The target is a tetratricopeptide repeat protein from Nitrososphaeria: MGFFDKLKKSVEIKQAQIDSKKNQKVLEKIPKLQKQLEENPKNFDLVYQLYGCYVDLSDSEKKIECLKKMHALKPKDSFPLSQLASIYYSEIQDSEKGKFYQDKANKINSNKFL

The starting binder is a nanobody, numbered sequentially along its chain: QVQLQESGGGLVQAGGSLRLSCTYSGQIRFNEFFGWFRQAPGKERETVATIYVNGIVTQYADAVKGRFTISRDNAKDTVYLEMNSLKPEDTAVYYCASRRYSPSTTDWDNWGQGTQVTVSS

Computed backbone of the complex, before any changes:
Amino acid sequence: MGFFDKLKKSVEIKQAQIDSKKNQKVLEKIPKLQKQLEENPKNFDLVYQLYGCYVDLSDSEKKIECLKKMHALKPKDSFPLSQLASIYYSEIQDSEKGKFYQDKANKINSNKFL
Amino acid sequence: QVQLQESGGGLVQAGGSLRLSCTYSGQIRFNEFFGWFRQAPGKERETVATIYVNGIVTQYADAVKGRFTISRDNAKDTVYLEMNSLKPEDTAVYYCASRRYSPSTTDWDNWGQGTQVTVSS
Repeated sequence: MGFFDKLKKSVEIKQAQIDSKKNQKVLEKIPKLQKQLEENPKNFDLVYQLYGCYVDLSDSEKKIECLKKMHALKPKDSFPLSQLASIYYSEIQDSEKGKFYQDKANKINSNKFL
Repeated sequence: QVQLQESGGGLVQAGGSLRLSCTYSGQIRFNEFFGWFRQAPGKERETVATIYVNGIVTQYADAVKGRFTISRDNAKDTVYLEMNSLKPEDTAVYYCASRRYSPSTTDWDNWGQGTQVTVSS
């Protein structure tokens, strides 16, 4: 194993250790957010925080769950719809659902900043 | 924090074309939109076009629809504004901007320095 291979392996090991600590922190945070949501189920910020946790875990199914709740709580907010479109196009490979959510997002965004 | 640098402005005759470029760098996590804005002398800054971070969702002011195109090249970390059929009323300083997603405001977080576009009749 050459010098550059050993350096690359060392970096990979350090990154895996950082990822493991980050994941454990996220896994501890999720139950606390879920309990807060049981007590306050229409709190958009709590759902958004939970969504962030599932982004960190790369959990497509749970990301979709959170985004659908965010859309239900704020129907005129195009962010959840745009994210759903991206997930269905790129992660799930379902272009029919990708287009469905993208079209809804486009309709909302048509005059958002004008 | 996102850094933005515009280029491509200049003097052009009416009916002509220009392409503005906005190169971005820095942390773009949760960045939602990039946009082009313009400000003519004595007027308030106004939105010209916006593009969602995925490159697909776009929006245009009525005054520029059909003439201007916003696009994004992720490989080059650049947002473009292609301006065709330019009119003297398009004369302004053009600014690139970006914003992170915020459920409570429509504020734009970062702004470039601006690039002058002058359209002579």

Every structure and outcome here comes from computational prediction, and none has been measured in an assay.

The first mutant is Y101I. In the binder's CDR3 loop, Y101 lies against target Y48, D77 and F79 and hydrogen-bonds to D77. The predicted effect is a looser hold on the target. No reliable binding pose emerges, perhaps because isoleucine has neither ring nor hydroxyl.

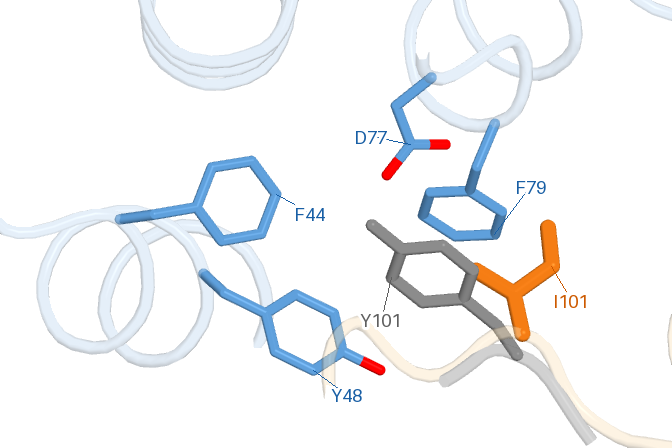
Y101I overlaid on the parent's pose, with the old side chain gray, the new one orange, and target F44, Y48, D77 and F79 blue. Dashes in these pictures mark polar contacts in a single prediction; the text goes by what most predictions agree on, which may be fewer bonds.

Y101F keeps that ring and removes only the hydroxyl that bonds to target D77. The computed outcome is a decline in binding. The binder again cannot be placed with confidence, suggesting that the ring alone is insufficient.

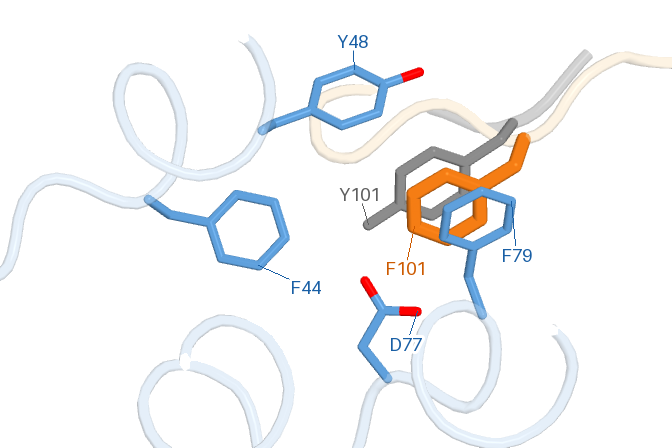
Y101F overlaid on the parent's pose beside target Y48, D77 and F79.

F30Y/Y52V/Y101D alters the same tyrosine, along with binder F30, which has no steady contact, and Y52, which touches target S82 and hydrogen-bonds to Q83. Were the binder to take these on, it would be expected to lose affinity. The pose is uncertain. Aspartate might repel target D77, but no single replacement can be blamed.

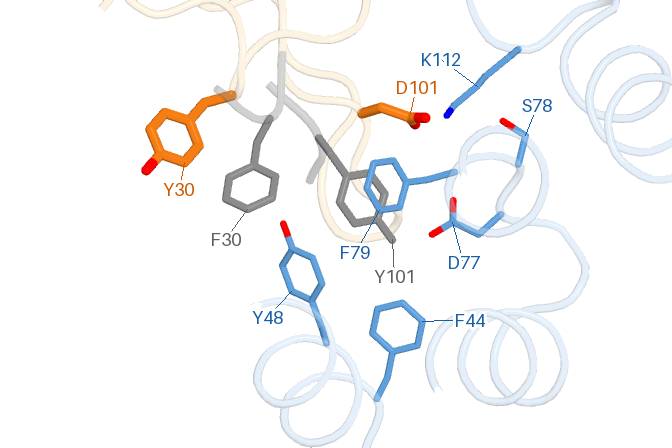
Y101D and F30Y overlaid on the parent's pose near target Y48, D77, F79 and K112.

R99F replaces a CDR3 arginine that rests against target F113. It is worth a look because it impairs predicted binding. Although two phenyl rings could in principle stack, no dependable pose supports that here.

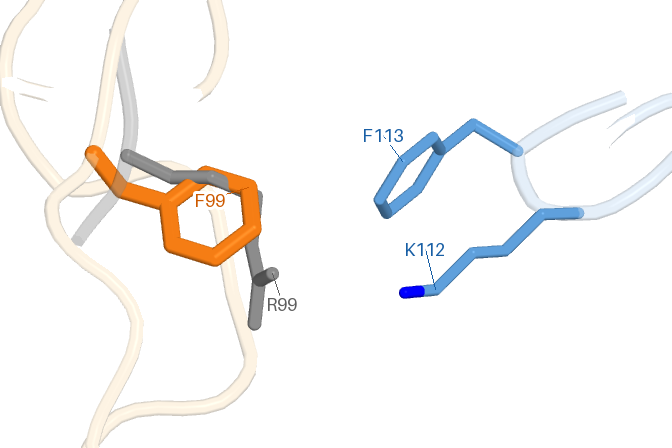
R99F overlaid on the parent's pose beside target K112 and F113.

R99N puts a short, neutral amide in place of that arginine beside target F113. The modelled hold is looser, and the contacts are unresolved. Arginine's reach, its charge or both may matter.

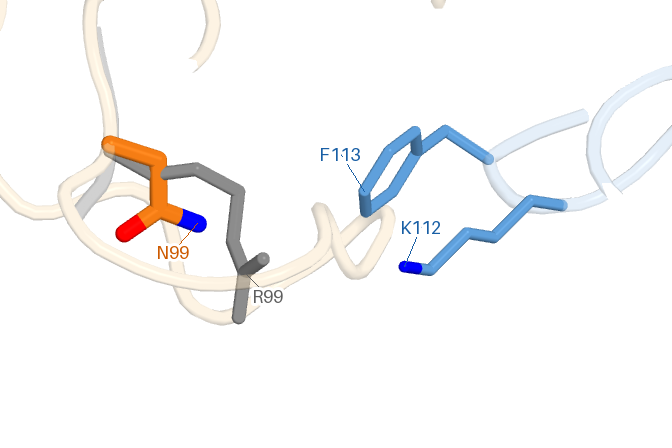
R99N overlaid on the parent's pose, with target K112 and F113.

Y52W/V53I/T58Q changes CDR2, where Y52 meets target S82 and Q83, while binder V53 and T58 have no consistent partners. The predicted outcome is an improvement, and this mutant becomes the parent sequence.

The pose shifts. W52 spreads over target S78, S82, A105 and N109 and hydrogen-bonds to N106. Q58 bonds to the backbone of target N109 and touches L114, while I53 only grazes target Q83. Binder F30 gains target Y51, and binder T50 trades target F113 for L114. The broader ring and longer amide plausibly help, though their contributions cannot be separated.

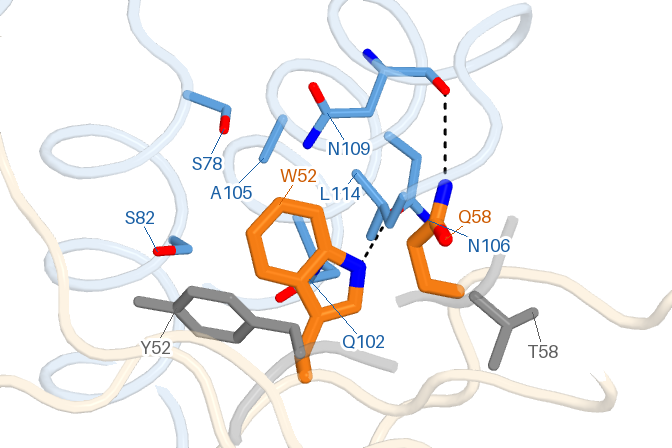
Y52W and T58Q among target S78, S82, A105, N106, N109 and L114.

R99K retains the positive charge of a residue that now only brushes target L114. Were the binder to adopt it, the computed result would be weaker binding. Lysine brushes L114 too. Despite gains elsewhere, binder F33 and T50 lose target L114, and binder I56 loses target Y89. Charge alone apparently cannot stand in for arginine.

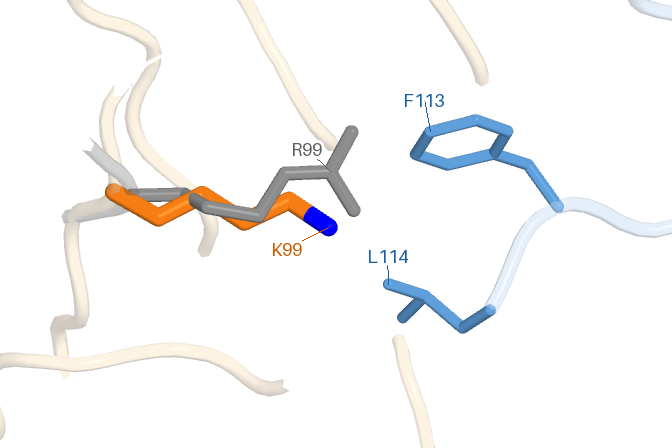
R99K near target F113 and L114, with the parent overlaid on the mutant's pose.

R29T/N54G/P103A spans all three CDRs. Binder R29 touches target V55 and forms a salt bridge with D56, N54 hydrogen-bonds to target S86 and Q102, and P103 rests on target F44. The combination is notable for greatly impairing predicted binding. No trustworthy pose remains. Lost contacts or floppier loops could be responsible, with each replacement's share unknown.

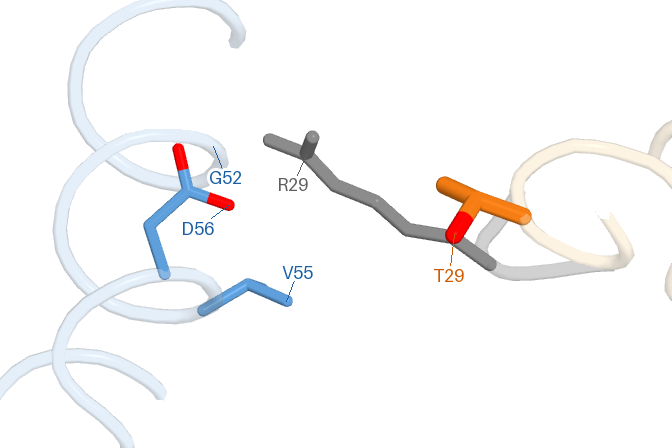
R29T overlaid on the parent's pose beside target G52, V55 and D56.

Y101N revisits the tyrosine that sits against target Y48, D77 and F79. The predicted hold is far looser, with no clear placement of the binder. Asparagine can donate hydrogen bonds but is probably too short to fill this space and reach D77.

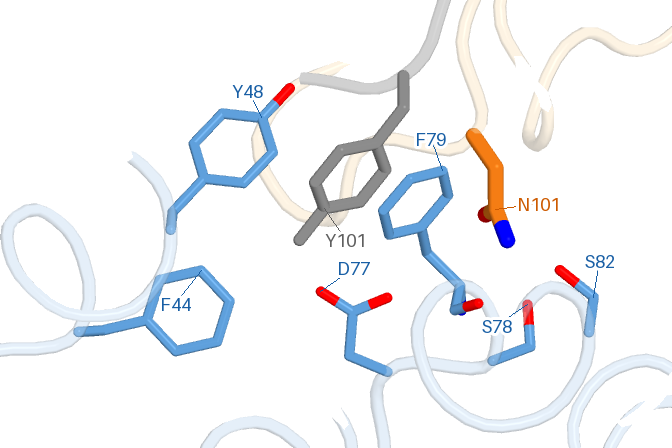
Y101N overlaid on the parent's pose among target F44, Y48, D77 and F79.

D107T removes a negative charge from a CDR3 position with no steady target contact. The modelled outcome is better binding, and the replacement joins the parent sequence. T107 also stays off the target, but binder F30 and N31 gain target F79, and N31 hydrogen-bonds to target Y48. Binder E32, T50 and W52 give up some packing. The benefit seems indirect, perhaps through a repositioned CDR1.

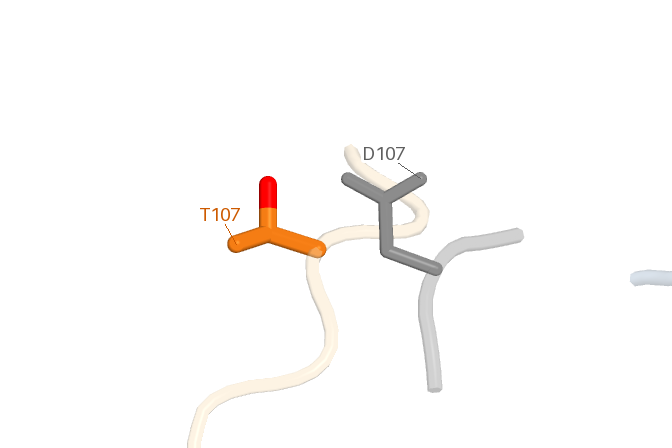
D107T, with no target residue near enough to draw.

F30V shrinks a CDR1 residue that now lies against target Y51, V55 and F79. With this replacement, the binder would be expected to bind less well. Valine keeps only V55, and a hydrogen bond from binder N54 to target S86 does not compensate. The patch seems to need a broad ring.

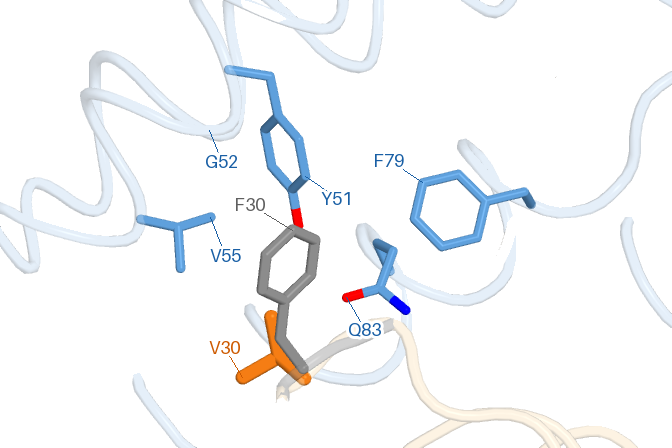
F30V beside target Y51, V55 and F79.

I56V trims a carbon from a CDR2 residue that touches target A85, S86, Y89 and Q102, with a backbone hydrogen bond to Q102. This small change merits attention because it weakens computed binding. Valine touches only target S82, suggesting that isoleucine's extra reach matters.

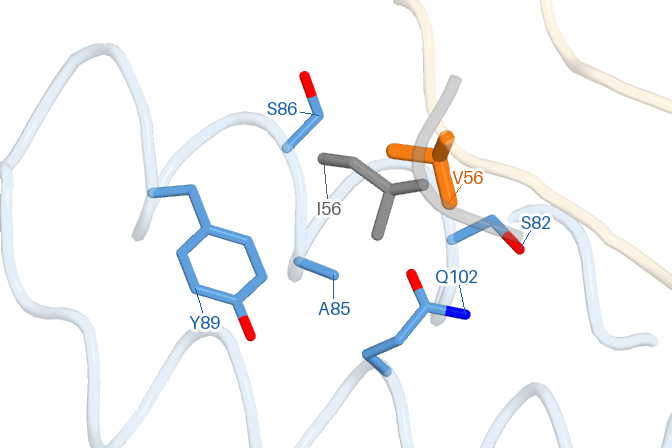
I56V among target S82, A85, S86, Y89 and Q102.

V57T swaps a methyl for a hydroxyl where the binder meets target S82 and A105. The predicted hold is about the same, so the parent sequence keeps valine. Threonine hydrogen-bonds to S82 and touches target Q102, while binder W52 loses S82. The gains and losses may cancel.

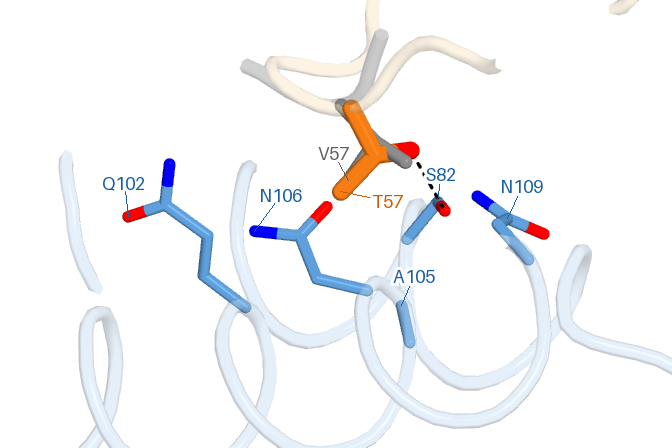
V57T near target S82, Q102 and A105.

F33L replaces a CDR1 ring that leans on target L114. The outcome is a large improvement in predicted binding, and L33 enters the parent sequence. Leucine itself makes no lasting target contact. Binder I56 gains target S82 but loses its backbone hydrogen bond to Q102, binder Q58 gains a backbone hydrogen bond to target N109, and binder T47 and T50 release target F113. A smaller residue may let the loops settle better, though the contacts do not explain so large a gain.

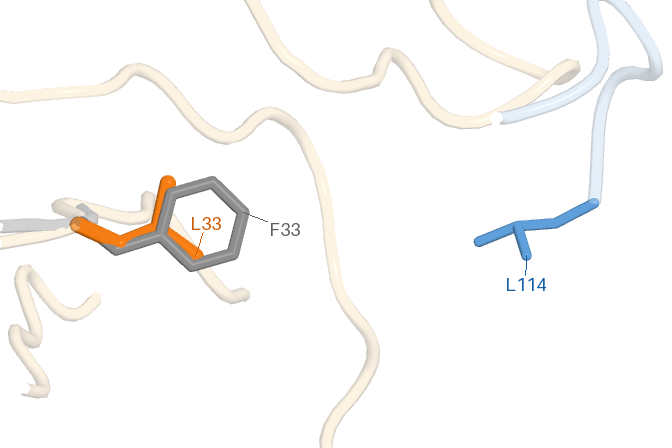
F33L beside target L114.

I56L/Y101M/P103F alters binder I56, which touches target S82, S86 and Y89, and binder Y101 and P103, which share target F44. Y101 also holds target Y48, D77 and F79. Were all three adopted, modelled binding would fall sharply. With no credible pose, the cause cannot be assigned, although the result fits the earlier losses on replacing Y101.

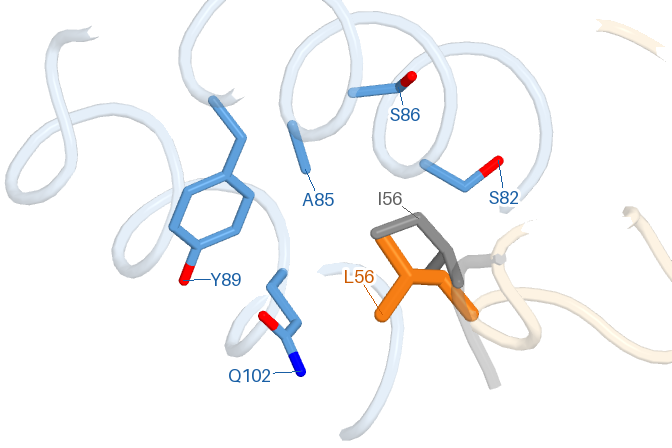
I56L overlaid on the parent's pose near target S82, S86 and Y89.

Y101F, now made in the current parent sequence, again removes the hydroxyl bonded to target D77. It is instructive because it severely impairs predicted binding. Phenylalanine keeps the packing against target F44, Y48, D77 and F79, and binder P103 even gains a backbone hydrogen bond to target K74. That points to the missing bond to D77 as the likely cause.

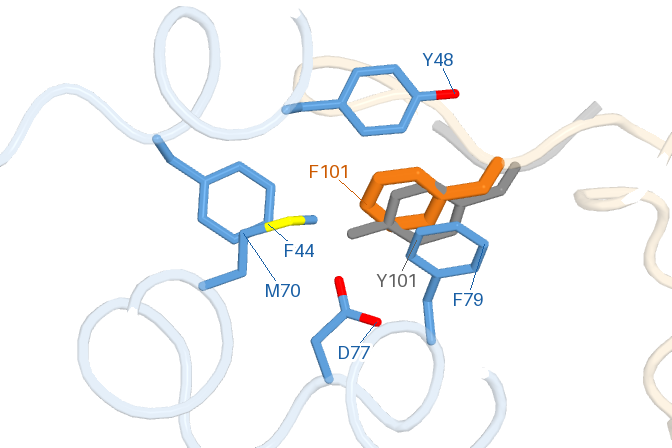
Y101F among target F44, Y48, D77 and F79.

F30L replaces a ring that now covers target Y48, Y51, G52, V55 and F79. The computed hold is looser. Leucine merely skims target V55 and Q83, and new contacts from binder T47, N54 and Q59 do not make up for it. As with valine, hydrophobicity without a flat ring appears insufficient.

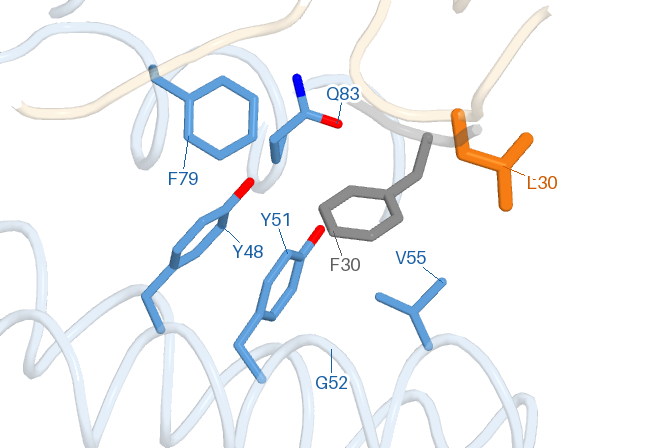
F30L beside target Y48, Y51, G52, V55, F79 and Q83.

N54D/I56A/Q58A changes CDR2, where N54 touches target S86, I56 meets target S82, S86 and Y89, and Q58 has a backbone hydrogen bond to target N109. The predicted outcome is a decline. D54 keeps S86 and hydrogen-bonds to target Q83. A56 touches target A85 and S86 and makes a backbone bond to Q102, while A58 scarcely reaches target N106. Losing Y89 and N109 may outweigh the gains, but no replacement is isolated.

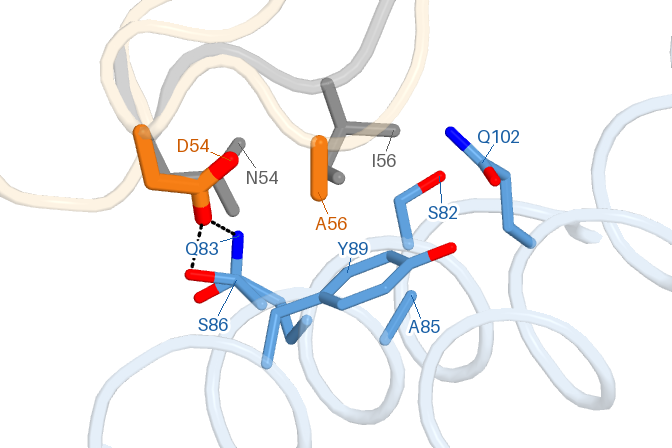
I56A and N54D among target Q83, A85, S86, Y89 and Q102.

The best design carries F33L/Y52W/V53I/T58Q/D107T and is predicted to bind far better than the starting nanobody: QVQLQESGGGLVQAGGSLRLSCTYSGQIRFNELFGWFRQAPGKERETVATIWINGIVQQYADAVKGRFTISRDNAKDTVYLEMNSLKPEDTAVYYCASRRYSPSTTTWDNWGQGTQVTVSS

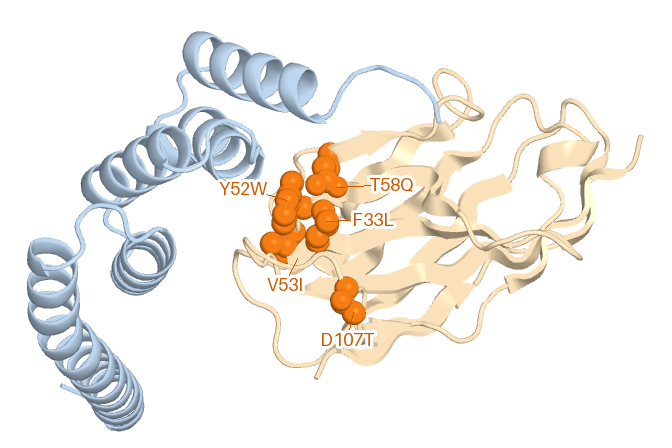
The whole final complex, with the target pale blue, the binder pale orange and side chains that differ from the start as orange spheres.

The predictions favor a binder anchored by aromatic residues around target Y48 and F79. Position 101 calls for tyrosine, with a ring for packing and a hydroxyl for target D77. Position 30 prefers phenylalanine, which also spans target Y51, G52 and V55. Around these, binder N31 hydrogen-bonds to target Y48, W52 rests on target F79, P103 meets target F44, and R29 pairs with target D56. In CDR2, isoleucine at 56 reaches target Y89, N54 touches target S86, and Q58 bonds to target N109. Support for the side chains at 29, 52, 53, 54, 58 and 103 comes only from combined replacements, and N31 is untested.

Away from steady contact, the predictions favor leucine over phenylalanine at binder position 33, threonine over aspartate at 107, and keeping arginine at 99. They argue against losing the ring or hydroxyl at 101, putting aliphatic residues at 30, and shortening 56, however conservative some of those replacements look.